The target is the DUF3486 family protein from Urbifossiella limnaea, possibly a single domain of it.

Target sequence: MGRKPRVGSRAWEESLVNSPMYARNTILDLAKRAEGGSKEAVENLSLWLEKYPGMRALVRELDDLATKVERAWVQRLCGTDELSRKAVEDDLAAMKAELLGPAPSVADKILVGTVLVANLGYQRAALAASLPTDRPEVRAAREKLLSGAQKRLQDALRGWELHAGKKARGLRPRGKLKLFEPEAVA

Starting minibinder sequence: MDDDDDFDDFEKQLELEDKIKNLYFAAVFALFTIFTILDNGGGEEAQKQVEELAKIKRALMKKVRELLKQ

Predicted starting complex, target first:
Amino acid sequence: MGRKPRVGSRAWEESLVNSPMYARNTILDLAKRAEGGSKEAVENLSLWLEKYPGMRALVRELDDLATKVERAWVQRLCGTDELSRKAVEDDLAAMKAELLGPAPSVADKILVGTVLVANLGYQRAALAASLPTDRPEVRAAREKLLSGAQKRLQDALRGWELHAGKKARGLRPRGKLKLFEPEAVA
Amino acid sequence: MDDDDDFDDFEKQLELEDKIKNLYFAAVFALFTIFTILDNGGGEEAQKQVEELAKIKRALMKKVRELLKQ
Repeated sequence: MGRKPRVGSRAWEESLVNSPMYARNTILDLAKRAEGGSKEAVENLSLWLEKYPGMRALVRELDDLATKVERAWVQRLCGTDELSRKAVEDDLAAMKAELLGPAPSVADKILVGTVLVANLGYQRAALAASLPTDRPEVRAAREKLLSGAQKRLQDALRGWELHAGKKARGLRPRGKLKLFEPEAVA
Repeated sequence: MDDDDDFDDFEKQLELEDKIKNLYFAAVFALFTIFTILDNGGGEEAQKQVEELAKIKRALMKKVRELLKQ
């Protein structure tokens, strides 16, 4: 392991964006170091937003990106076949509505969006694995991608179920704050 | 051999799509880590970690946007 680049540098960015595993490990390390912080909870949304400016934008940026990723995958699955595209879009809308329920929080929307992206990725990998090839190394690579996509879908569903289970038991998840519902001001 | 080049292009596309998904998932993870830190209470160290996580999330999202254009 070489010397870590300075936070914010080009080399730092490249290390993160070229390895999702490195990015996840970096995030885990930061979370672990932060657990020794203040014991006083921030319960007031306006104080929280004042203290951490730009949080509303961070969530909106991710929500906007989720929409673009979903759209890109639908196009990759369906190409120019409008009937297939409509069917996939209807299935996604139905799945989204069922998972979200009647009063989704911002956290609900992001987690469900993750499930939808994982599901689209699984469908794409399954389609690719079904295509004929006479090269065993290509077949094995496609099967590996499909296995990984299936695992990611399972992980996303478990994460959503854990979140939904805590909510149903009255255990407040992190972020009692309505981070972006009060943003109707914007 | 041209068929092999076509398969390589398709395999490259599949790898790109997998990278896009994994970077996107990492960005979601960074955001939820920020939520977790804030639920545990704010402090000077927590603020520094939230700021770094925000930078990580934005770097990952920037790359996802770049890759989606390919």

All structures and binding outcomes here come from computed predictions rather than measurements.

Q: True or false: is the A30F+I56A variant predicted to bind less tightly than the starting design?

A: True, far less tightly. In the starting binder, A30 on the first helix touches target I27, while I56 on the second rests against target W12, L16 and I27. Shrinking the isoleucine may remove important hydrophobic contact, but the variant cannot be placed reliably on the target, and the edits' effects cannot be separated.

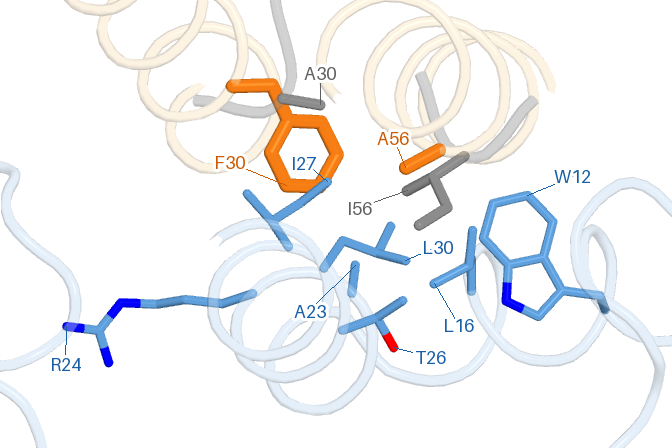
A30F+I56A near target W12, L16 and I27, with old side chains gray, new ones orange and target residues blue. Dashes in these pictures mark polar contacts in a single prediction; the text follows the consensus of the predictions, so the two can differ.

Q: Would E11D+L14P disrupt binding?

A: Yes, severe disruption is predicted. On the first helix, binder E11 touches target V138 and forms a salt bridge with R142, and binder L14 covers target A128 and L145. No dependable complex emerges. Proline is the likelier cause, since it lacks the backbone NH that a helix needs, whereas aspartate keeps glutamate's charge.

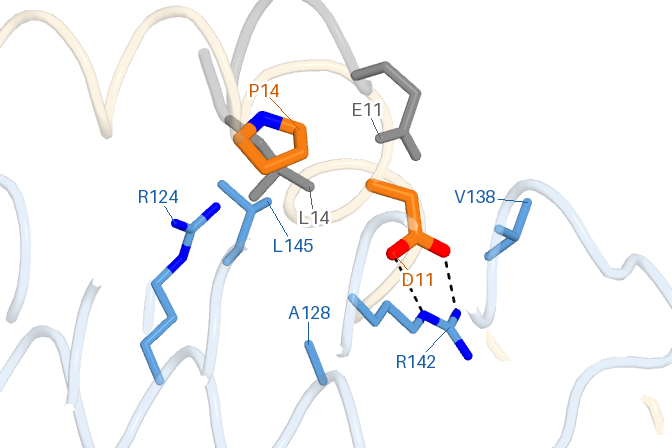
E11D+L14P near target A128, V138, R142 and L145.

Q: Can you tell me how binding shifts, if at all, with F29G+A30F?

A: The prediction shifts far downward. These neighbors on the binder's first helix both meet target I27, and F29 also reaches target L28. Glycine removes a large nonpolar side chain and tends to loosen helices. That could explain the drop, though the variant's position is too uncertain to show new contacts.

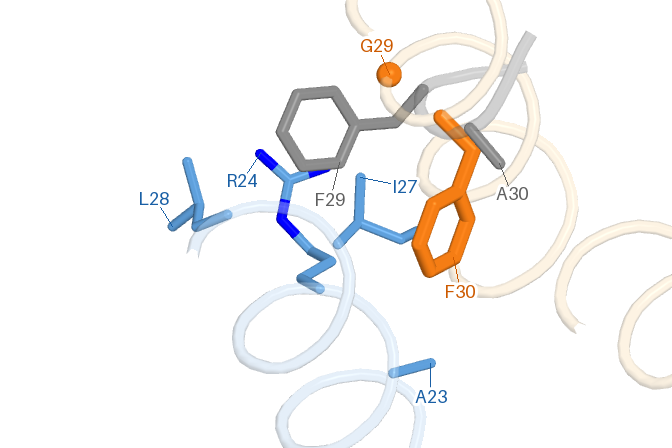
F29G+A30F laid onto the earlier design's pose, near target I27 and L28.

Q: In your assessment, does I20W+N22M damage binding?

A: It does; predicted binding suffers badly. On the first helix, binder I20 leans against target W73, and binder N22 touches target P20 and hydrogen-bonds to R152. Tryptophan may crowd the site, and methionine is a poor hydrogen-bond partner. With no trustworthy model of the complex, either could be responsible.

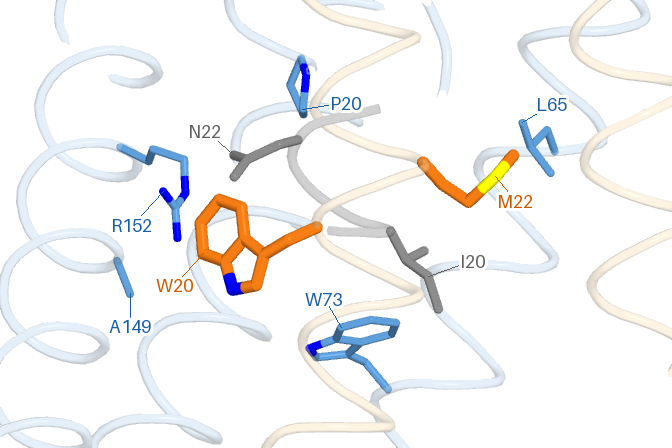
I20W+N22M laid onto the earlier design's pose, near target P20, W73 and R152.

Q: What's the predicted effect of E11D+L31W on binding?

A: Negative. Binder D11 keeps the salt bridge to target R142 but loses glutamate's nonpolar contact with it and with V138. Midway along the first helix, L31 touches target V59 and L62, and tryptophan extends to W48, A107 and I110 as well. However, binder F32 loses target A107 and I110, which suggests that the bulky ring displaces a neighbor that already fits.

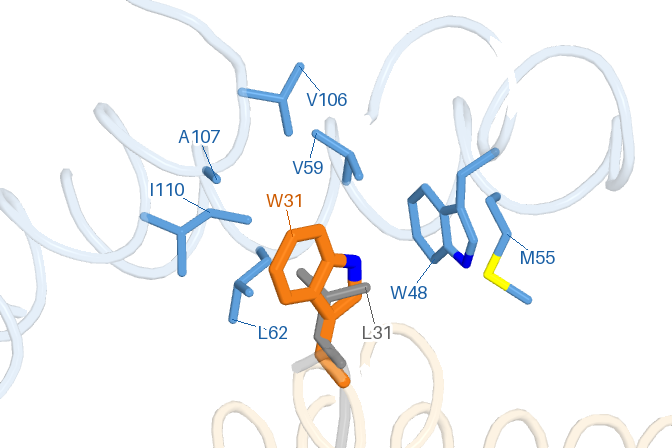
L31W among target W48, V59, L62, A107 and I110.

Q: Could you let me know whether F29L+L31I tends to improve or spoil binding?

A: It seems to do neither in the prediction, so the starting design stays. Binder L29 retains target I27 and L28 and adds F180, while binder I31 keeps target L62 but loses V59. Small gains and losses occur elsewhere too. Both edits preserve hydrophobic character, which probably explains the tolerance.

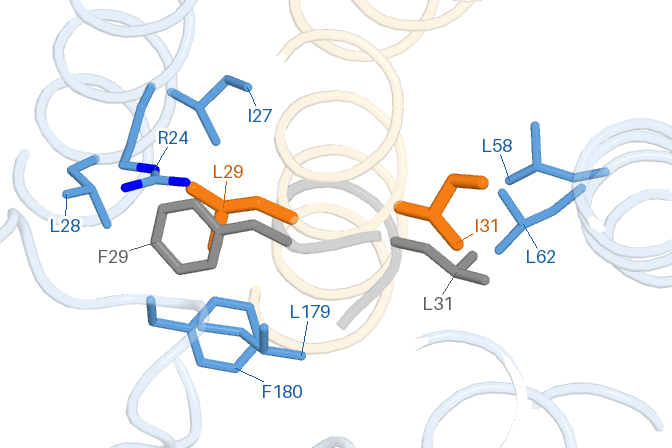
F29L+L31I near target I27, L28, L62 and F180.

Q: True or false: is the L53M+L68Y variant predicted to bind less tightly than the starting design?

A: True, by a wide margin. On the binder's second helix, L53 contacts target I27 and L30, whereas L68 only grazes the target around L65, V69 and W73. Methionine is more flexible than leucine and tyrosine is bulkier, but no reliable arrangement is found, and the old contacts do not explain so large a drop.

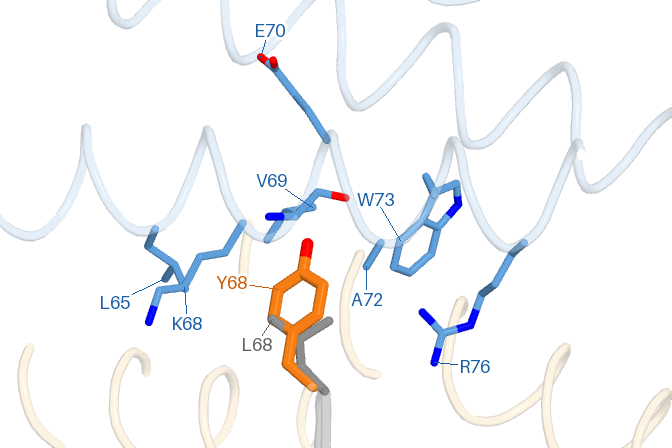
L68Y laid onto the earlier design's pose, near target L65, V69 and W73.

Q: Would K21L+A30F disrupt binding?

A: No, it enhances predicted binding, and this variant becomes the best design so far. Binder K21, on the first helix, lies against target W73, V117 and G121; leucine instead meets W73 and R152. Removing a positive charge from a largely nonpolar spot near an arginine may help. Binder F30 keeps target I27 and adds L30, which binder Q49 and E52 no longer touch.

Neither edit can take sole credit. Still, A30F evidently fits in this setting, which casts suspicion on its earlier partners, I56A and F29G.

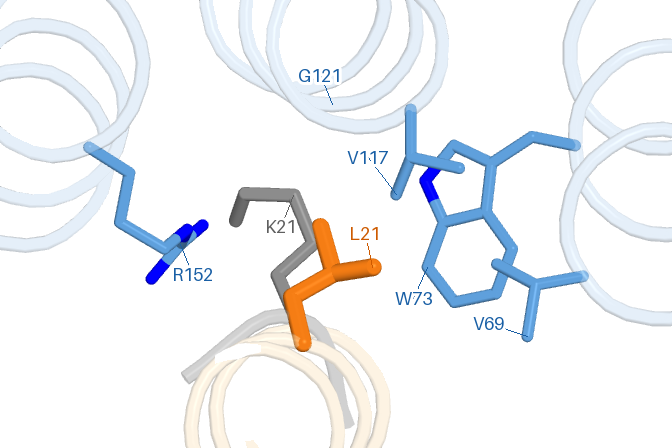
K21L near target W73, V117, G121 and R152.

Q: Can you tell me how binding shifts, if at all, when D39S+L68N is added?

A: It shifts sharply downward in the prediction. At the end of the first helix, binder D39 hydrogen-bonds to target S38 and touches A41 and W48. Neither the new serine nor the asparagine at 68 holds a consistent target contact. The binder moves, and its F10, I20 and Y24 lose target R142, W73 and V117, respectively. Both variants that replace L68 fare poorly, so this leucine may matter more than its light contact suggests.

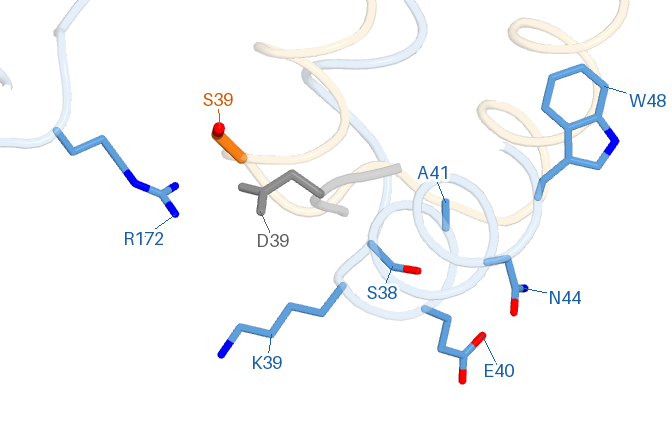
D39S near target S38, A41 and W48.

Q: In your assessment, does F30K+M61Q damage binding?

A: It doesn't; predicted binding is about level with the best design so far, which stays. Binder K30 gives up the ring's contacts with target I27 and L30. On the second helix, binder M61 touches target E61, L62 and L65, and glutamine keeps only L65. The binder repositions, and new contacts, including a hydrogen bond from its N22 to the backbone of target V17, may compensate. A ring at 30 appears dispensable here.

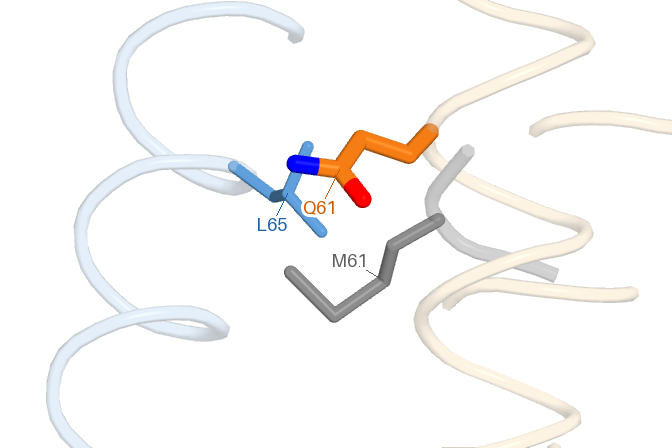
M61Q beside target L65, with the old binder laid onto the new pose.

Q: What's the predicted effect of T36P+K57S on binding?

A: Neutral, so neither edit is kept. Binder T36 merely brushes target G36 and S38, whereas proline contacts A41. It sits near the end of the first helix, where it may be less disruptive than at 14. On the second helix, binder S57 still touches target L58 but loses lysine's hydrogen bond to that backbone and its salt bridge to E61. New contacts, such as binder F32 with target L45, may offset this.

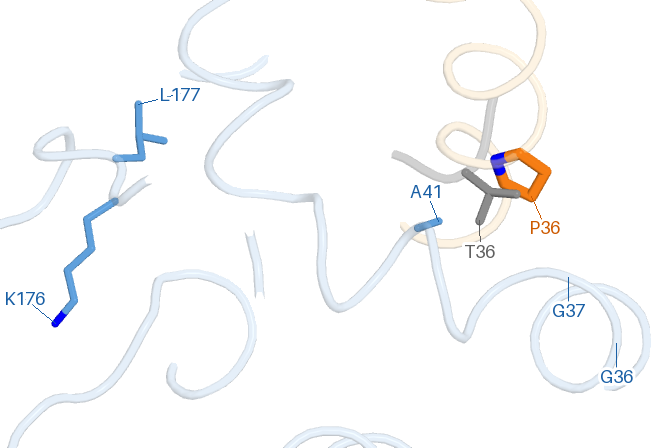
T36P near target G36, G37 and A41.

Q: Could you let me know whether Y24K+L31T tends to improve or spoil binding?

A: It is predicted to spoil it badly. Binder Y24 nestles among target L62, L65, A66 and V117, and binder L31 adjoins target V59 and L62. The variant has no convincing bound position. A charged lysine and a small, polar threonine probably suit this hydrophobic surface poorly, although their separate costs are unknown.

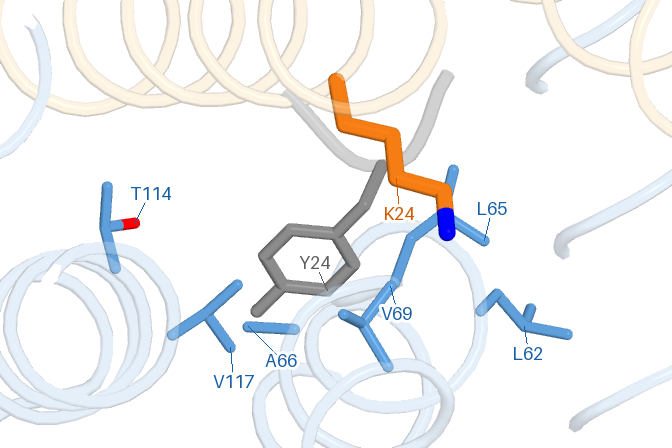
Y24K among target L62, L65, A66 and V117.

Q: True or false: is the D39A+E52K variant predicted to bind less tightly than the best design so far?

A: False; it is expected to bind more tightly, and both edits carry forward. Binder A39 gives up aspartate's contacts with target S38 and W48 and sits against E40 and A41 as the binder shifts. On the second helix, E52 skims target V7, and lysine just skims G8.

Removing a negative charge near target E40 might help, but serine also removed it, in a variant that fared far worse. Alanine's stronger helix preference, or the different partner edits, could account for the contrast. The contacts do not settle it.

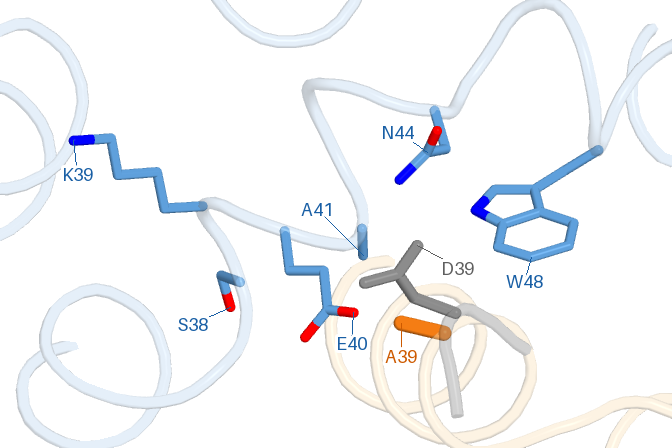
D39A near target S38, E40, A41 and W48.

Q: Would D8A+E17N disrupt binding?

A: Yes, predicted binding falls steeply. Binder position 8 has no lasting target contact before or after. Binder E17, on the first helix, rests against target W73 and forms salt bridges with R76 and R124. The shorter, neutral asparagine keeps W73 and hydrogen-bonds to R76, but the salt bridges vanish and the binder moves. Losing that charge pairing is the likeliest cause.

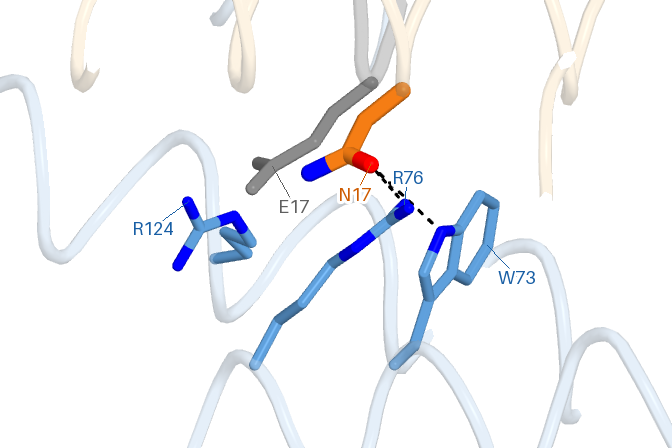
E17N near target W73, R76 and R124.

Q: Can you tell me how binding shifts, if at all, with D6N+E11D?

A: The prediction hardly shifts, and neither edit is kept. Near the binder's N-terminus, D6 has no regular partner, while N6 makes a backbone hydrogen bond to target R135. Binder D11 again keeps the salt bridge to target R142, and binder F7 picks up the V138 contact it loses. This tolerance suggests that L14P and L31W drove the earlier declines involving E11D.

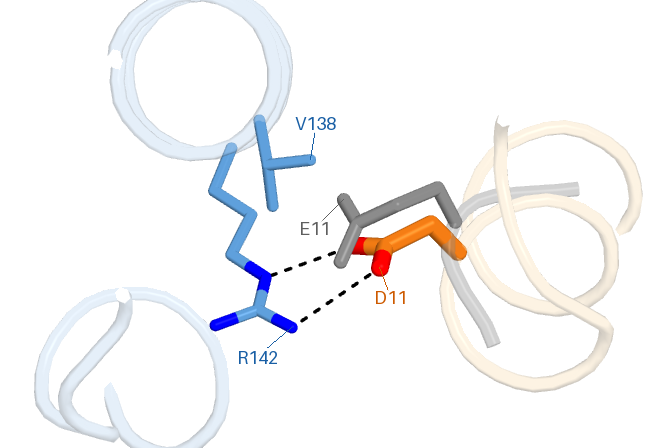
E11D near target V138 and R142.

The best design overall carries K21L+A30F+D39A+E52K. It is predicted to bind far better than the starting design, with a confidently modelled interface.

Final sequence: MDDDDDFDDFEKQLELEDKILNLYFAAVFFLFTIFTILANGGGEEAQKQVEKLAKIKRALMKKVRELLKQ

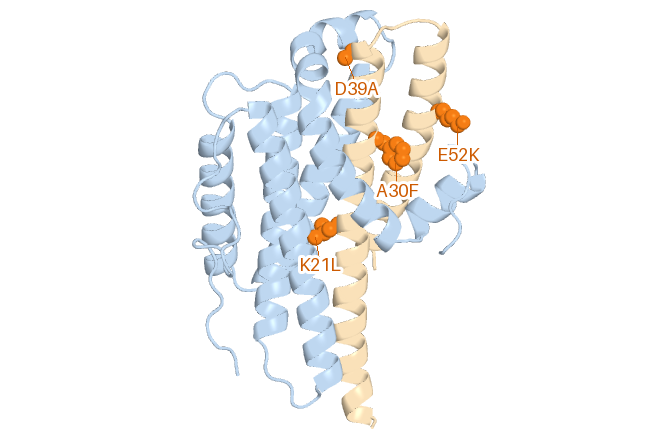
The whole final complex, with the target pale blue, the binder pale orange and side chains that differ from the start as orange spheres.

The predictions favor a long first helix with a hydrophobic middle. Binder Y24, F25, V28, L31, F32 and F35 cover the target surface that includes V59, L62, I110 and V117. Position 31 appears to suit leucine or isoleucine better than tryptophan or threonine, and 29 accepts phenylalanine or leucine. The best design also has leucine at 21, against target W73 and R152, phenylalanine at 30, now against target W12 and L16, and alanine at 39, though each arrived with another edit.

Acidic side chains are favored opposite the target's arginines: binder E17 with R76 and R124, D18 with R152, and glutamate or aspartate at 11 with R142. On the second helix, the predictions support keeping hydrophobic residues at 53, 56 and 68, with the caution that none was changed alone. They argue against proline at 14, glycine at 29, charged or small polar residues in the patch that Y24 and L31 cover, and loss of the negative charge at 17.